The surface this nanobody covers is made of two helical stretches and the loops that follow them. One helix carries a pair of acidic side chains beside a phenylalanine; the other offers leucine and alanine among polar neighbors and leads into the C-terminal tail. They belong to the tRNA(adenine(34)) deaminase of Haloarcula vallismortis.

Target sequence: MPMLDFDEFDHEAHMRRAFELAETAVDRGDRPFGSVLVRDDEVVMEASNRVLTESDVRRHPELHLAYRAKREFEPDERAEVAMYTSTEPCPMCAGGLRYAGLGRVVYSVSNDEVSDFSGHEEPVRSGDILDGITEVVGPICQEEGLAIHADFDW

Starting nanobody: QVQLVESGGGLVQAGGSLRLSCTASGYPIEDAIMAWYRQAPGKERELVAAILRTGVTVYADSVKGRFTISRDNTKNTVSLQMDSLKPEDTAVYYCNARLSHRKRGTVERFWGQGTQVTVSS

This is the structural model for those sequences.
Amino acid sequence: MPMLDFDEFDHEAHMRRAFELAETAVDRGDRPFGSVLVRDDEVVMEASNRVLTESDVRRHPELHLAYRAKREFEPDERAEVAMYTSTEPCPMCAGGLRYAGLGRVVYSVSNDEVSDFSGHEEPVRSGDILDGITEVVGPICQEEGLAIHADFDW
Amino acid sequence: QVQLVESGGGLVQAGGSLRLSCTASGYPIEDAIMAWYRQAPGKERELVAAILRTGVTVYADSVKGRFTISRDNTKNTVSLQMDSLKPEDTAVYYCNARLSHRKRGTVERFWGQGTQVTVSS
């Protein structure tokens, strides 16, 4: 059967699932970040941030999913996967994603926007790290994504 | 030192309008996230609206379509236009500024004194 093109996916539904995962992270005591992997318009993996509650810098959801995708899918399969993530991947996560070779990463809130809430500067854009490997697209559902950060006690 | 002074609160009947104003001193508001929060008796303080450094706005679901946040960088003032007011909008409204110090990795938060809005049936 022909697979759906990335542009045919239900982008808003998948991003809203990422937002739910970000809220789950906050409820646990972590920062508000969530991500999903989608293939043929179906969520195939998901993660929420667990950095604080697991004391593990590697537990950004984007990096965690990049690691799992590389273990669980072949390169051809990963190229058919899009990530939807509540926040643009930081440089660490973008580095990991570069080795996963996903077809697309879609974000809601940019690193520059999060920096206004967190005070942390992210001078390297994910699109620069992923250039030629993974298409980076955003923002989508921007107001909804920003509301999560505006409500969070940074 | 940063100071935020709110004005424009008062008593209004349901369906009416009010415009809140918050004037900042000691910092240019275009470099900050400016927001309005509200707190009703017995409830936690909640976000009403925010305007980011870039001009992007965020609203609570309960006020979307009825309230409008705006800023005037030349007067260093952020405003909240509140239309179609309901009794459940009754609260003390607080102006808030978030100042990101990216070189230091810190965020400072400043609050106004609050202004009472009362909406009667």
């Amino acid at each position: 059967m022909p697979m759906l093109d990335f542009d045919e996916f239900d982008h808003e539904a998948h991003m809203r699932r990422a937002f739910e995962l970000a809220e789950t992270a906050v409820d646990r005591g972590d920062r508000p970040f969530g991500s999903v992997l989608v293939r043929d318009d179906e969520v195939v993996m998901e993660a929420s941030n667990r950095v604080l509650t697991e004391s593990d810098v590697r537990r950004h959801p984007e990096l965690h999913l990049a690691y799992r995708a590389k273990r669980e899918f072949e390169p051809d399969e990963r190229a058919e996967v899009a990530m939807y993530t509540s926040t643009e991947p930081c440089p660490m996560c973008a580095g990991g994603l570069r080795y996963a070779g996903l077809g697309r990463v879609v974000y809601s809130v940019s690193n520059d926007e999060v920096s206004d809430f967190s005070g942390h500067e992210e001078p390297v854009r994910s699109g620069d790290i992923l250039d030629g490997i993974t298409e980076v697209v955003g923002p989508i559902c921007q107001e909804e994504g920003l509301a999560i950060h505006a409500d969070f006690d940074w | 030192q940063v100071q935020l002074v709110e004005s424009g609160g008062g008593l209004v009947q349901a369906g009416g309008s009010l415009r809140l104003s918050c004037t900042a001193s000691g910092y240019p508001i275009e470099d900050a996230i400016m927001a309005w929060y509200r707190q009703a008796p017995g409830k936690e303080r909640e976000l009403v609206a925010a305007i980011l450094r870039t001009g992007v706005t965020v609203y609570a679901d309960s006020v979307k379509g009825r309230f409008t946040i705006s800023r005037d960088n030349t007067k260093n003032t952020v405003s909240l236009q509140m239309d179609s007011l309901k009794p459940e909008d009754t609260a003390v409204y607080y102006c808030n500024a978030r100042l990101s110090h990216r070189k230091r990795g810190t965020v400072e938060r400043f609050w106004g004194q609050g202004t009472q809005v009362t909406v009667s049936s």

Numbering runs sequentially along each chain, not by an antibody scheme. Residues named here from 112 upward are the target's, and lower numbers are the binder's. Every structure and outcome below is a model's prediction, and none comes from an experiment.

## Mutant 1: L52M

Leu52 in CDR2 rests against the target's Phe117 and Leu146. Scored against the target, L52M shows a predicted gain in affinity over the starting design and becomes the current lead. Met52 keeps both partners, so its flexible side chain may simply fit better between the two helices.

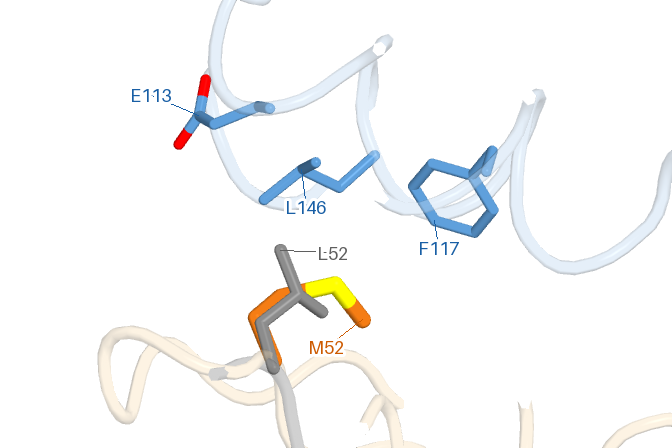
L52M beside target Glu113, Phe117 and Leu146, with the old side chain gray, the new one orange and target residues blue. Throughout, dashed lines are the polar contacts of just the one model drawn; some don't hold up in repeat predictions, and the text doesn't count them.

## Mutant 2: V58A/R102Y

Val58 in CDR2 touches target Glu143, Leu146 and Ala147. Arg102 in CDR3 forms salt bridges with Asp112 and Asp116, hydrogen-bonds to the Asp112 backbone and leans on Ser115 and Glu121. The affinity prediction for V58A/R102Y is a decline from the current lead.

Ala58 no longer reaches Glu143, Tyr102 only lies against Gly119 and Glu121, and binder Arg53 loses its bridge to Asp112. Lost charge pairing is a likely cause, though either swap could contribute.

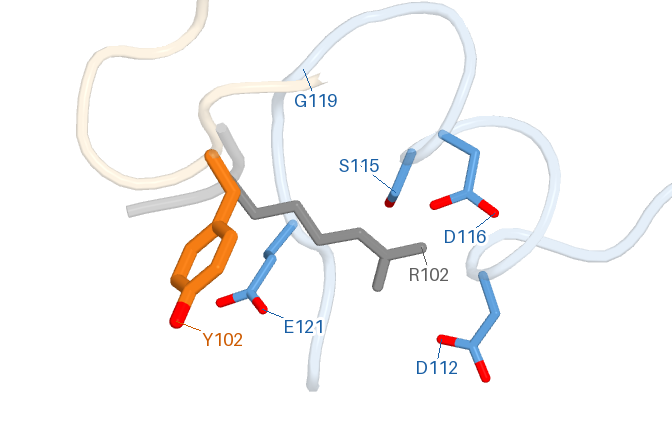
R102Y with target Asp112, Ser115, Asp116, Gly119 and Glu121.

## Mutant 3: T57A/L99I

Thr57 in CDR2 only grazes target Glu143, and Leu99 in CDR3 has no lasting contact. Predicted binding for T57A/L99I is stronger than for the current lead, so both swaps carry forward. The contacts don't explain why: neither new residue gains a partner, and binder Val56 loses touch with Gln142.

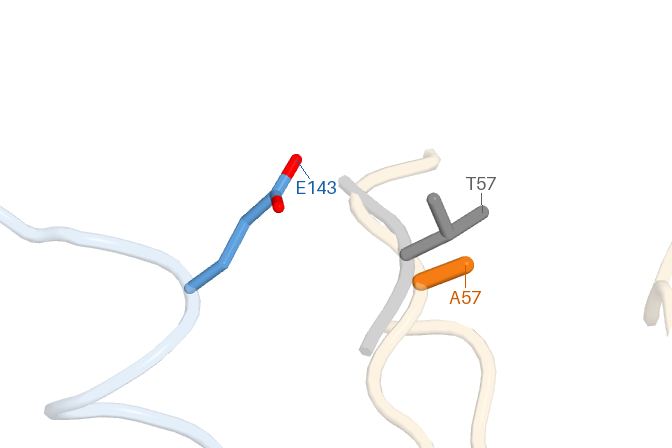
T57A near target Glu143.

## Mutant 4: S100A/R102K

In CDR3, Ser100 hydrogen-bonds to the backbone of target Ser115 and touches Asp116, while Arg102 bridges Asp112 and Asp116. Modelled against the target, S100A/R102K shows essentially no change in affinity, and the lead stays.

Ala100 still touches Asp116. Lys102 keeps both salt bridges and hydrogen-bonds to Ser115. Both original bonds to the target backbone are gone, which suggests that positive charge matters more here than those particular bonds.

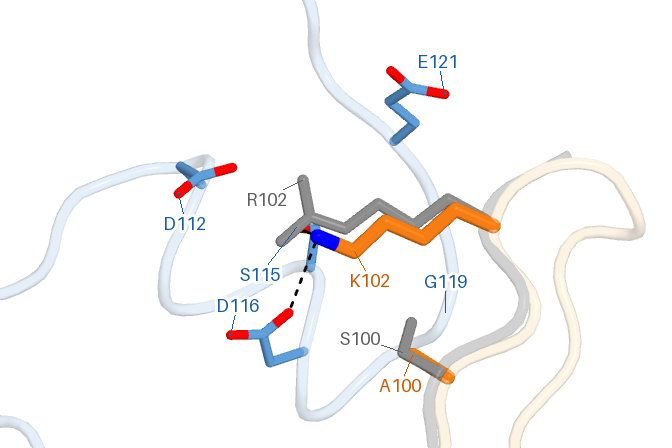
S100A and R102K with target Asp112, Ser115 and Asp116.

## Mutant 5: I33P/R102T

Ile33 in CDR1 sits against target Asp116 and Phe117, and Arg102 holds the aspartate pair. The affinity forecast for I33P/R102T is a steep decline from the current lead.

Pro33 loses Phe117 and Thr102 touches only Glu121, although binder Val107 picks up Phe117. Giving up a hydrophobic contact and the salt bridges together may explain the size of the drop.

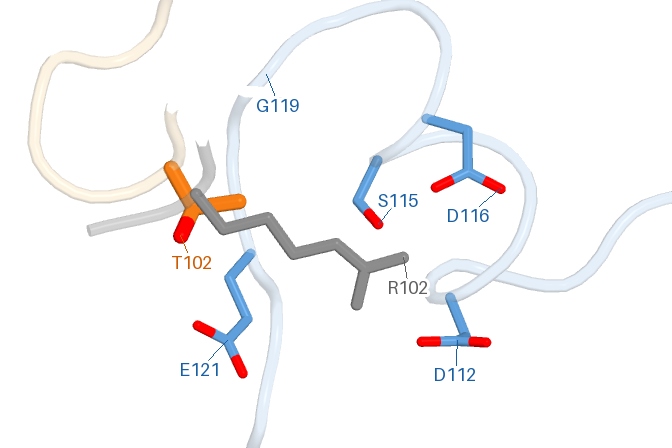
R102T with target Asp112, Asp116 and Glu121.

## Mutant 6: R53F/R109Y

Arg53 in CDR2 also bridges target Asp112 and Asp116. Arg109 in CDR3 pairs with Asp153 in the tail and hydrogen-bonds to the Trp154 backbone. Computed binding strength for R53F/R109Y is far lower than for the current lead.

Phe53 still touches Asp116 and Tyr109 keeps the backbone bond, but neither neutral ring can form a salt bridge. Staying in contact with these acidic patches is apparently not enough.

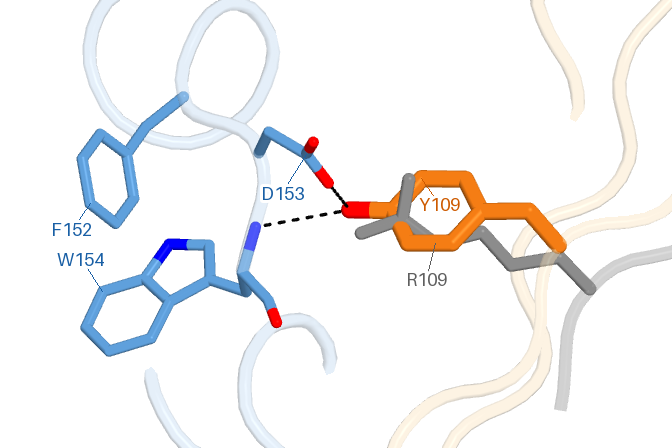
R109Y beside target Phe152, Asp153 and Trp154.

## Mutant 7: T106G/R109M

Thr106 in CDR3 brushes target Gly119, while Arg109 holds the tail. Scored against the target, T106G/R109M shows a predicted loss in affinity.

Gly106 gains a backbone-to-backbone hydrogen bond with Gly119, but Met109 has no stable partner. Releasing Asp153 and Trp154 probably costs more than the new bond returns.

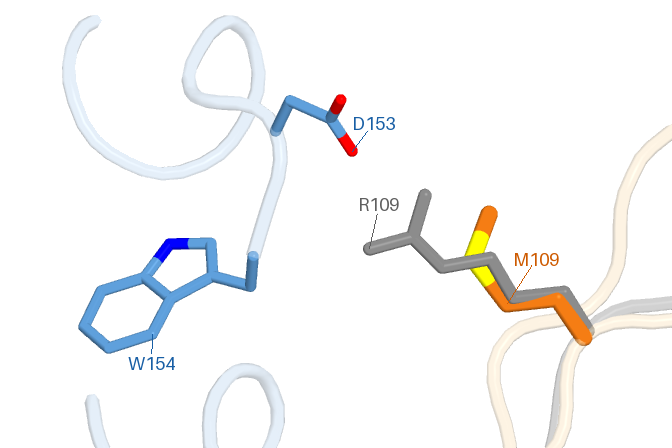
R109M near target Asp153 and Trp154.

## Mutant 8: A57T/R102S

Ala57 lies at the fringe of target Glu143, and Arg102 pairs with Asp112 and Asp116. A57T/R102S, which restores the original threonine, is predicted to bring a large decline in affinity from the current lead.

Thr57 remains peripheral, and Ser102 touches only Glu121. A short, neutral serine seems a poor substitute for arginine, though undoing the earlier swap may add to the loss.

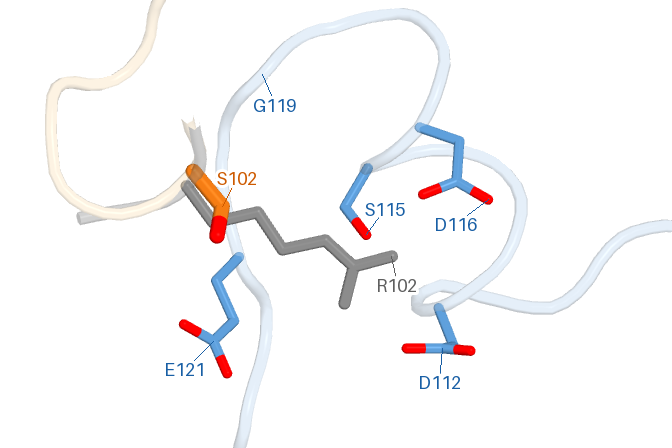
R102S with target Asp112, Asp116 and Glu121.

## Mutant 9: G105Q/V107H

In CDR3, Gly105 skims target Ser118, Gly119 and His120, and Val107 rests on Ser118. Modelled binding for G105Q/V107H is weaker than for the current lead.

Gln105 hydrogen-bonds to His120, and His107 to the backbones of Ser118 and Trp154, so the contacts alone don't explain the loss. The new bonds may fail to repay the cost of stripping water from polar groups, or the loop may need glycine's flexibility.

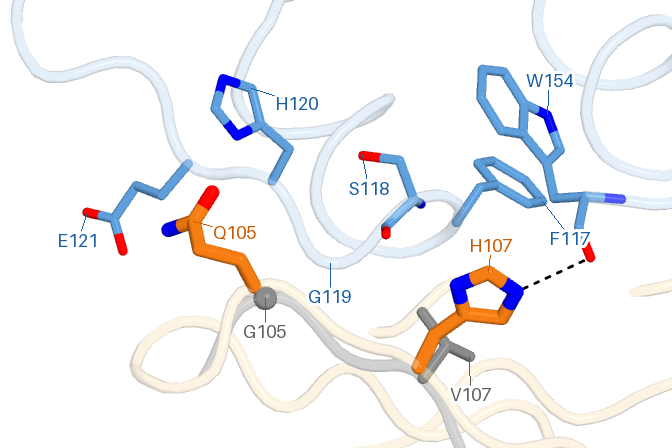
G105Q and V107H with target Ser118, His120 and Trp154.

## Mutant 10: R102Y/K103S

Arg102 engages the target's aspartate pair, while its neighbor Lys103 has no regular partner. Against the target, R102Y/K103S gives a computed loss in affinity.

Tyr102 hydrogen-bonds to Asp116 and lies along Ser115, Gly119 and Glu121, but the salt bridges from this position vanish, as does the one from binder Arg53 to Asp112. Removing two positive charges probably suits this acidic surface poorly.

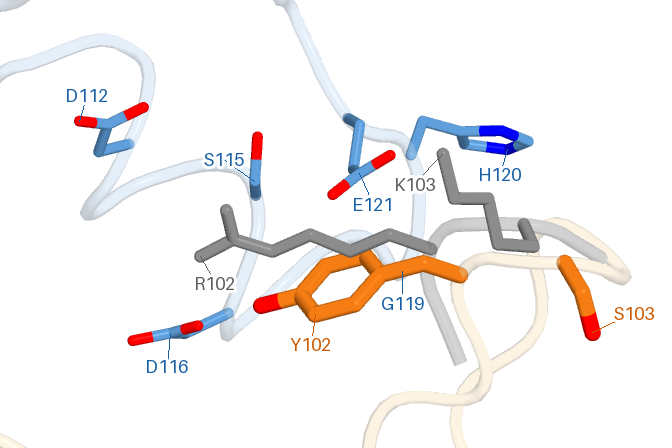
R102Y and K103S with target Asp112, Ser115, Asp116 and Glu121.

## Mutant 11: R53G/G105D

Arg53 bridges target Asp112 and Asp116, and Gly105 sits lightly by the His120 loop. The affinity prediction for R53G/G105D is a decline from the current lead.

Gly53 drops out of the interface, while Asp105 hydrogen-bonds to His120. The missing salt bridges are a plausible cause, and an added negative charge near target Glu121 may also hurt.

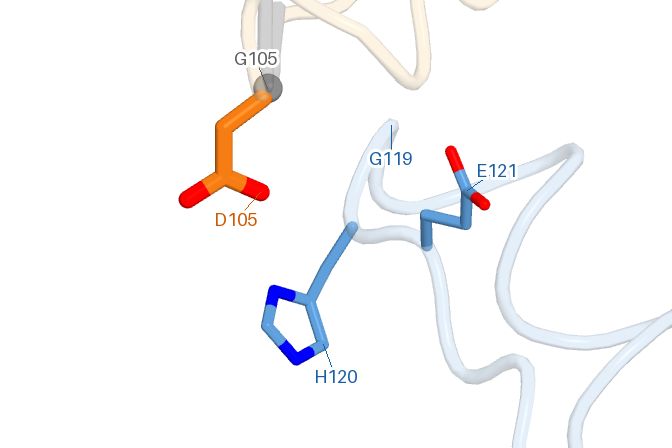
G105D beside target Gly119, His120 and Glu121.

## Mutant 12: I33L/G105N

Ile33 contacts both Asp116 and Phe117 on the target, while Gly105 only just meets the nearby loop. Expected binding strength for I33L/G105N is far below that of the current lead.

Leu33 keeps Phe117 but loses Asp116, and Asn105 settles against His120. These modest changes hardly account for so large a drop. Isoleucine's branching or glycine's backbone freedom could matter, but the paired swaps can't separate the two.

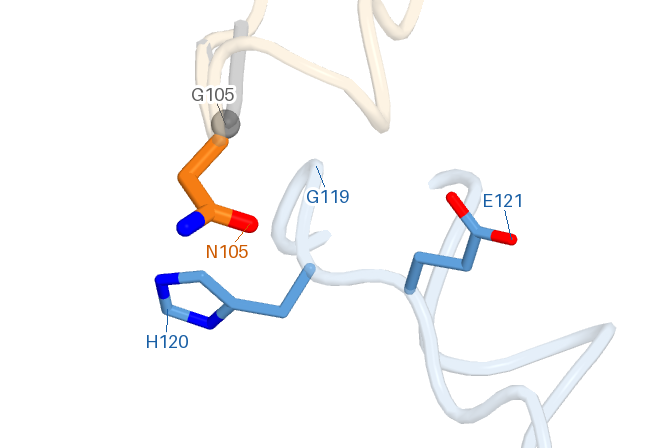
G105N beside target Gly119, His120 and Glu121.

## Mutant 13: S100Y

Ser100 tucks against target Asp116 and bonds to the Ser115 backbone. Scored against the target, S100Y alone shows a large predicted loss in affinity.

Tyr100 touches Ser115, Asp116 and Gly119 but lacks the hydrogen bond, and binder Arg102 loses its hold on Ser115 and the Asp112 backbone. Alanine also lacks serine's bond yet is tolerated in S100A/R102K, so crowding by the ring is the likelier explanation.

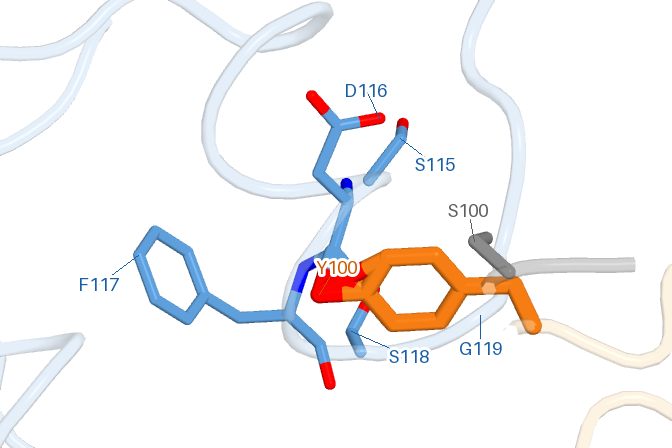
S100Y with target Ser115, Asp116 and Gly119.

## Mutant 14: T54S/V56I

In CDR2, Thr54 makes no persistent contact, and Val56 touches target Leu146. The affinity forecast for T54S/V56I is an improvement over the current lead, and both swaps are kept.

Ser54 still has no steady partner, while Ile56 keeps Leu146 and regains Gln142. Its extra carbon plausibly fills space along the helix, although a contribution from Ser54 can't be excluded.

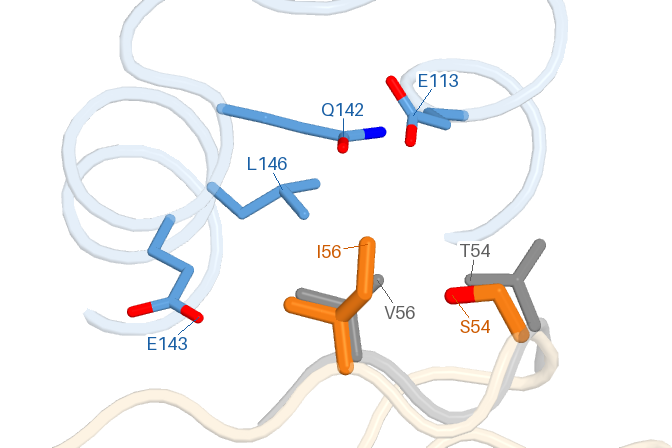
T54S and V56I with target Glu113, Gln142, Glu143 and Leu146.

## Mutant 15: R102Y/G105I

In the new lead, Arg102 still bridges the target's aspartates and Gly105 still skims the His120 loop. Predicted binding for R102Y/G105I is weaker than for that lead.

Ile105 leans on His120 and Tyr102 hydrogen-bonds to Asp116, while binder Arg53 again loses Asp112. A neutral hydrogen bond seems unable to replace the salt bridges, and losing glycine may contribute.

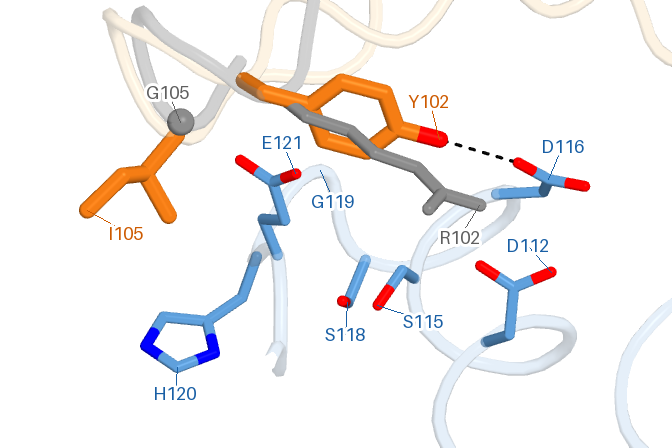
R102Y and G105I with target Asp112, Asp116 and His120.

## Mutant 16: R98K/R102Y

Arg98 in CDR3 lies against target Phe117, and Arg102 pairs with Asp112 and Asp116. Modelled against the target, R98K/R102Y shows a loss in affinity.

Lys98 keeps the charge but makes no lasting contact, perhaps because it lacks arginine's reach and flat tip. Tyr102 again trades salt bridges for a hydrogen bond to Asp116, so the cost of R98K itself is unclear.

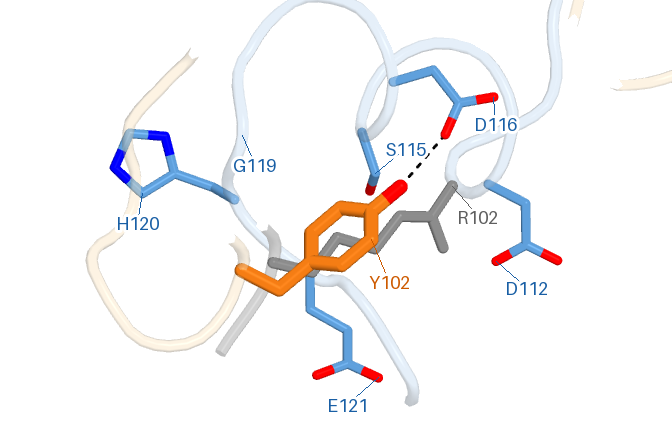
R102Y with target Asp112, Ser115, Asp116 and Glu121.

## Mutant 17: V58I/R102L

Val58 covers target Glu143, Leu146 and Ala147, while Arg102 holds the aspartates on the other helix. The affinity prediction for V58I/R102L is a sharp decline from the current lead.

Ile58 keeps the same partners. Leu102 touches Ser115, Gly119 and Glu121 without pairing any charge, and binder Arg53 and Leu47 lose Asp112 and Asp151, respectively. Suspicion again falls on the neutral side chain at 102.

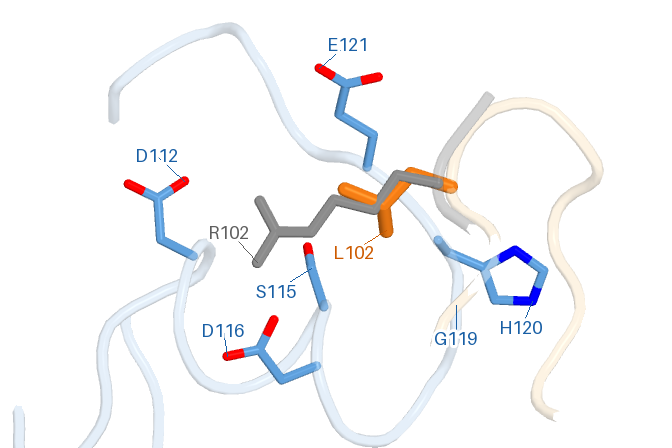
R102L with target Asp112, Ser115, Asp116 and Glu121.

## The final design and what the target wants

The best design is mutant 14, which carries L52M/T54S/V56I/T57A/L99I. It is predicted to bind far better than the starting nanobody, and its interface is modelled with confidence.

Final sequence: QVQLVESGGGLVQAGGSLRLSCTASGYPIEDAIMAWYRQAPGKERELVAAIMRSGIAVYADSVKGRFTISRDNTKNTVSLQMDSLKPEDTAVYYCNARISHRKRGTVERFWGQGTQVTVSS

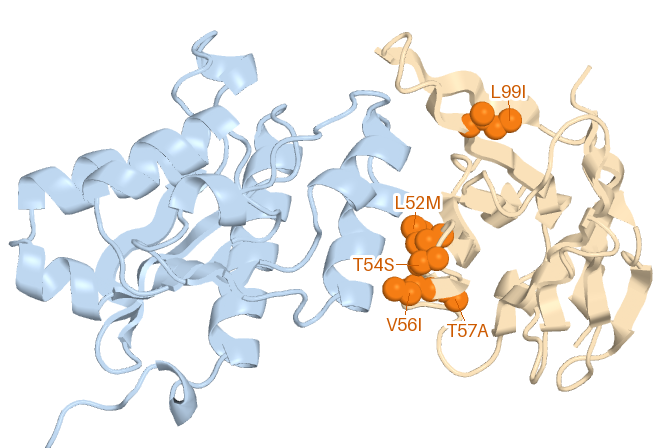
The final complex, with the target pale blue, the binder pale orange and the side chains that differ from the start as orange spheres.

The predictions favor positive charge facing the target's acidic patches: Arg53 and Arg102 at Asp112 and Asp116, and Arg109 at Asp153. Lysine appears acceptable at 102. Every mutant with a neutral residue there fares worse, although each also carries a second swap.

They also favor well-fitted hydrophobic side chains over target Phe117 and Leu146. Met52 spans the two, Ile56 and Val58 cover the Leu146 helix with framework Leu47 farther along it, and Ile33 joins Arg98 against Phe117. Ala57 and Ile99 are favored as a pair for reasons the contacts don't reveal.

In CDR3, the predictions favor a small residue at 100 and, more tentatively, glycine at 105. They argue against bulk at 100, against casually reshaping Ile33, and above all against giving up salt bridges for neutral contacts.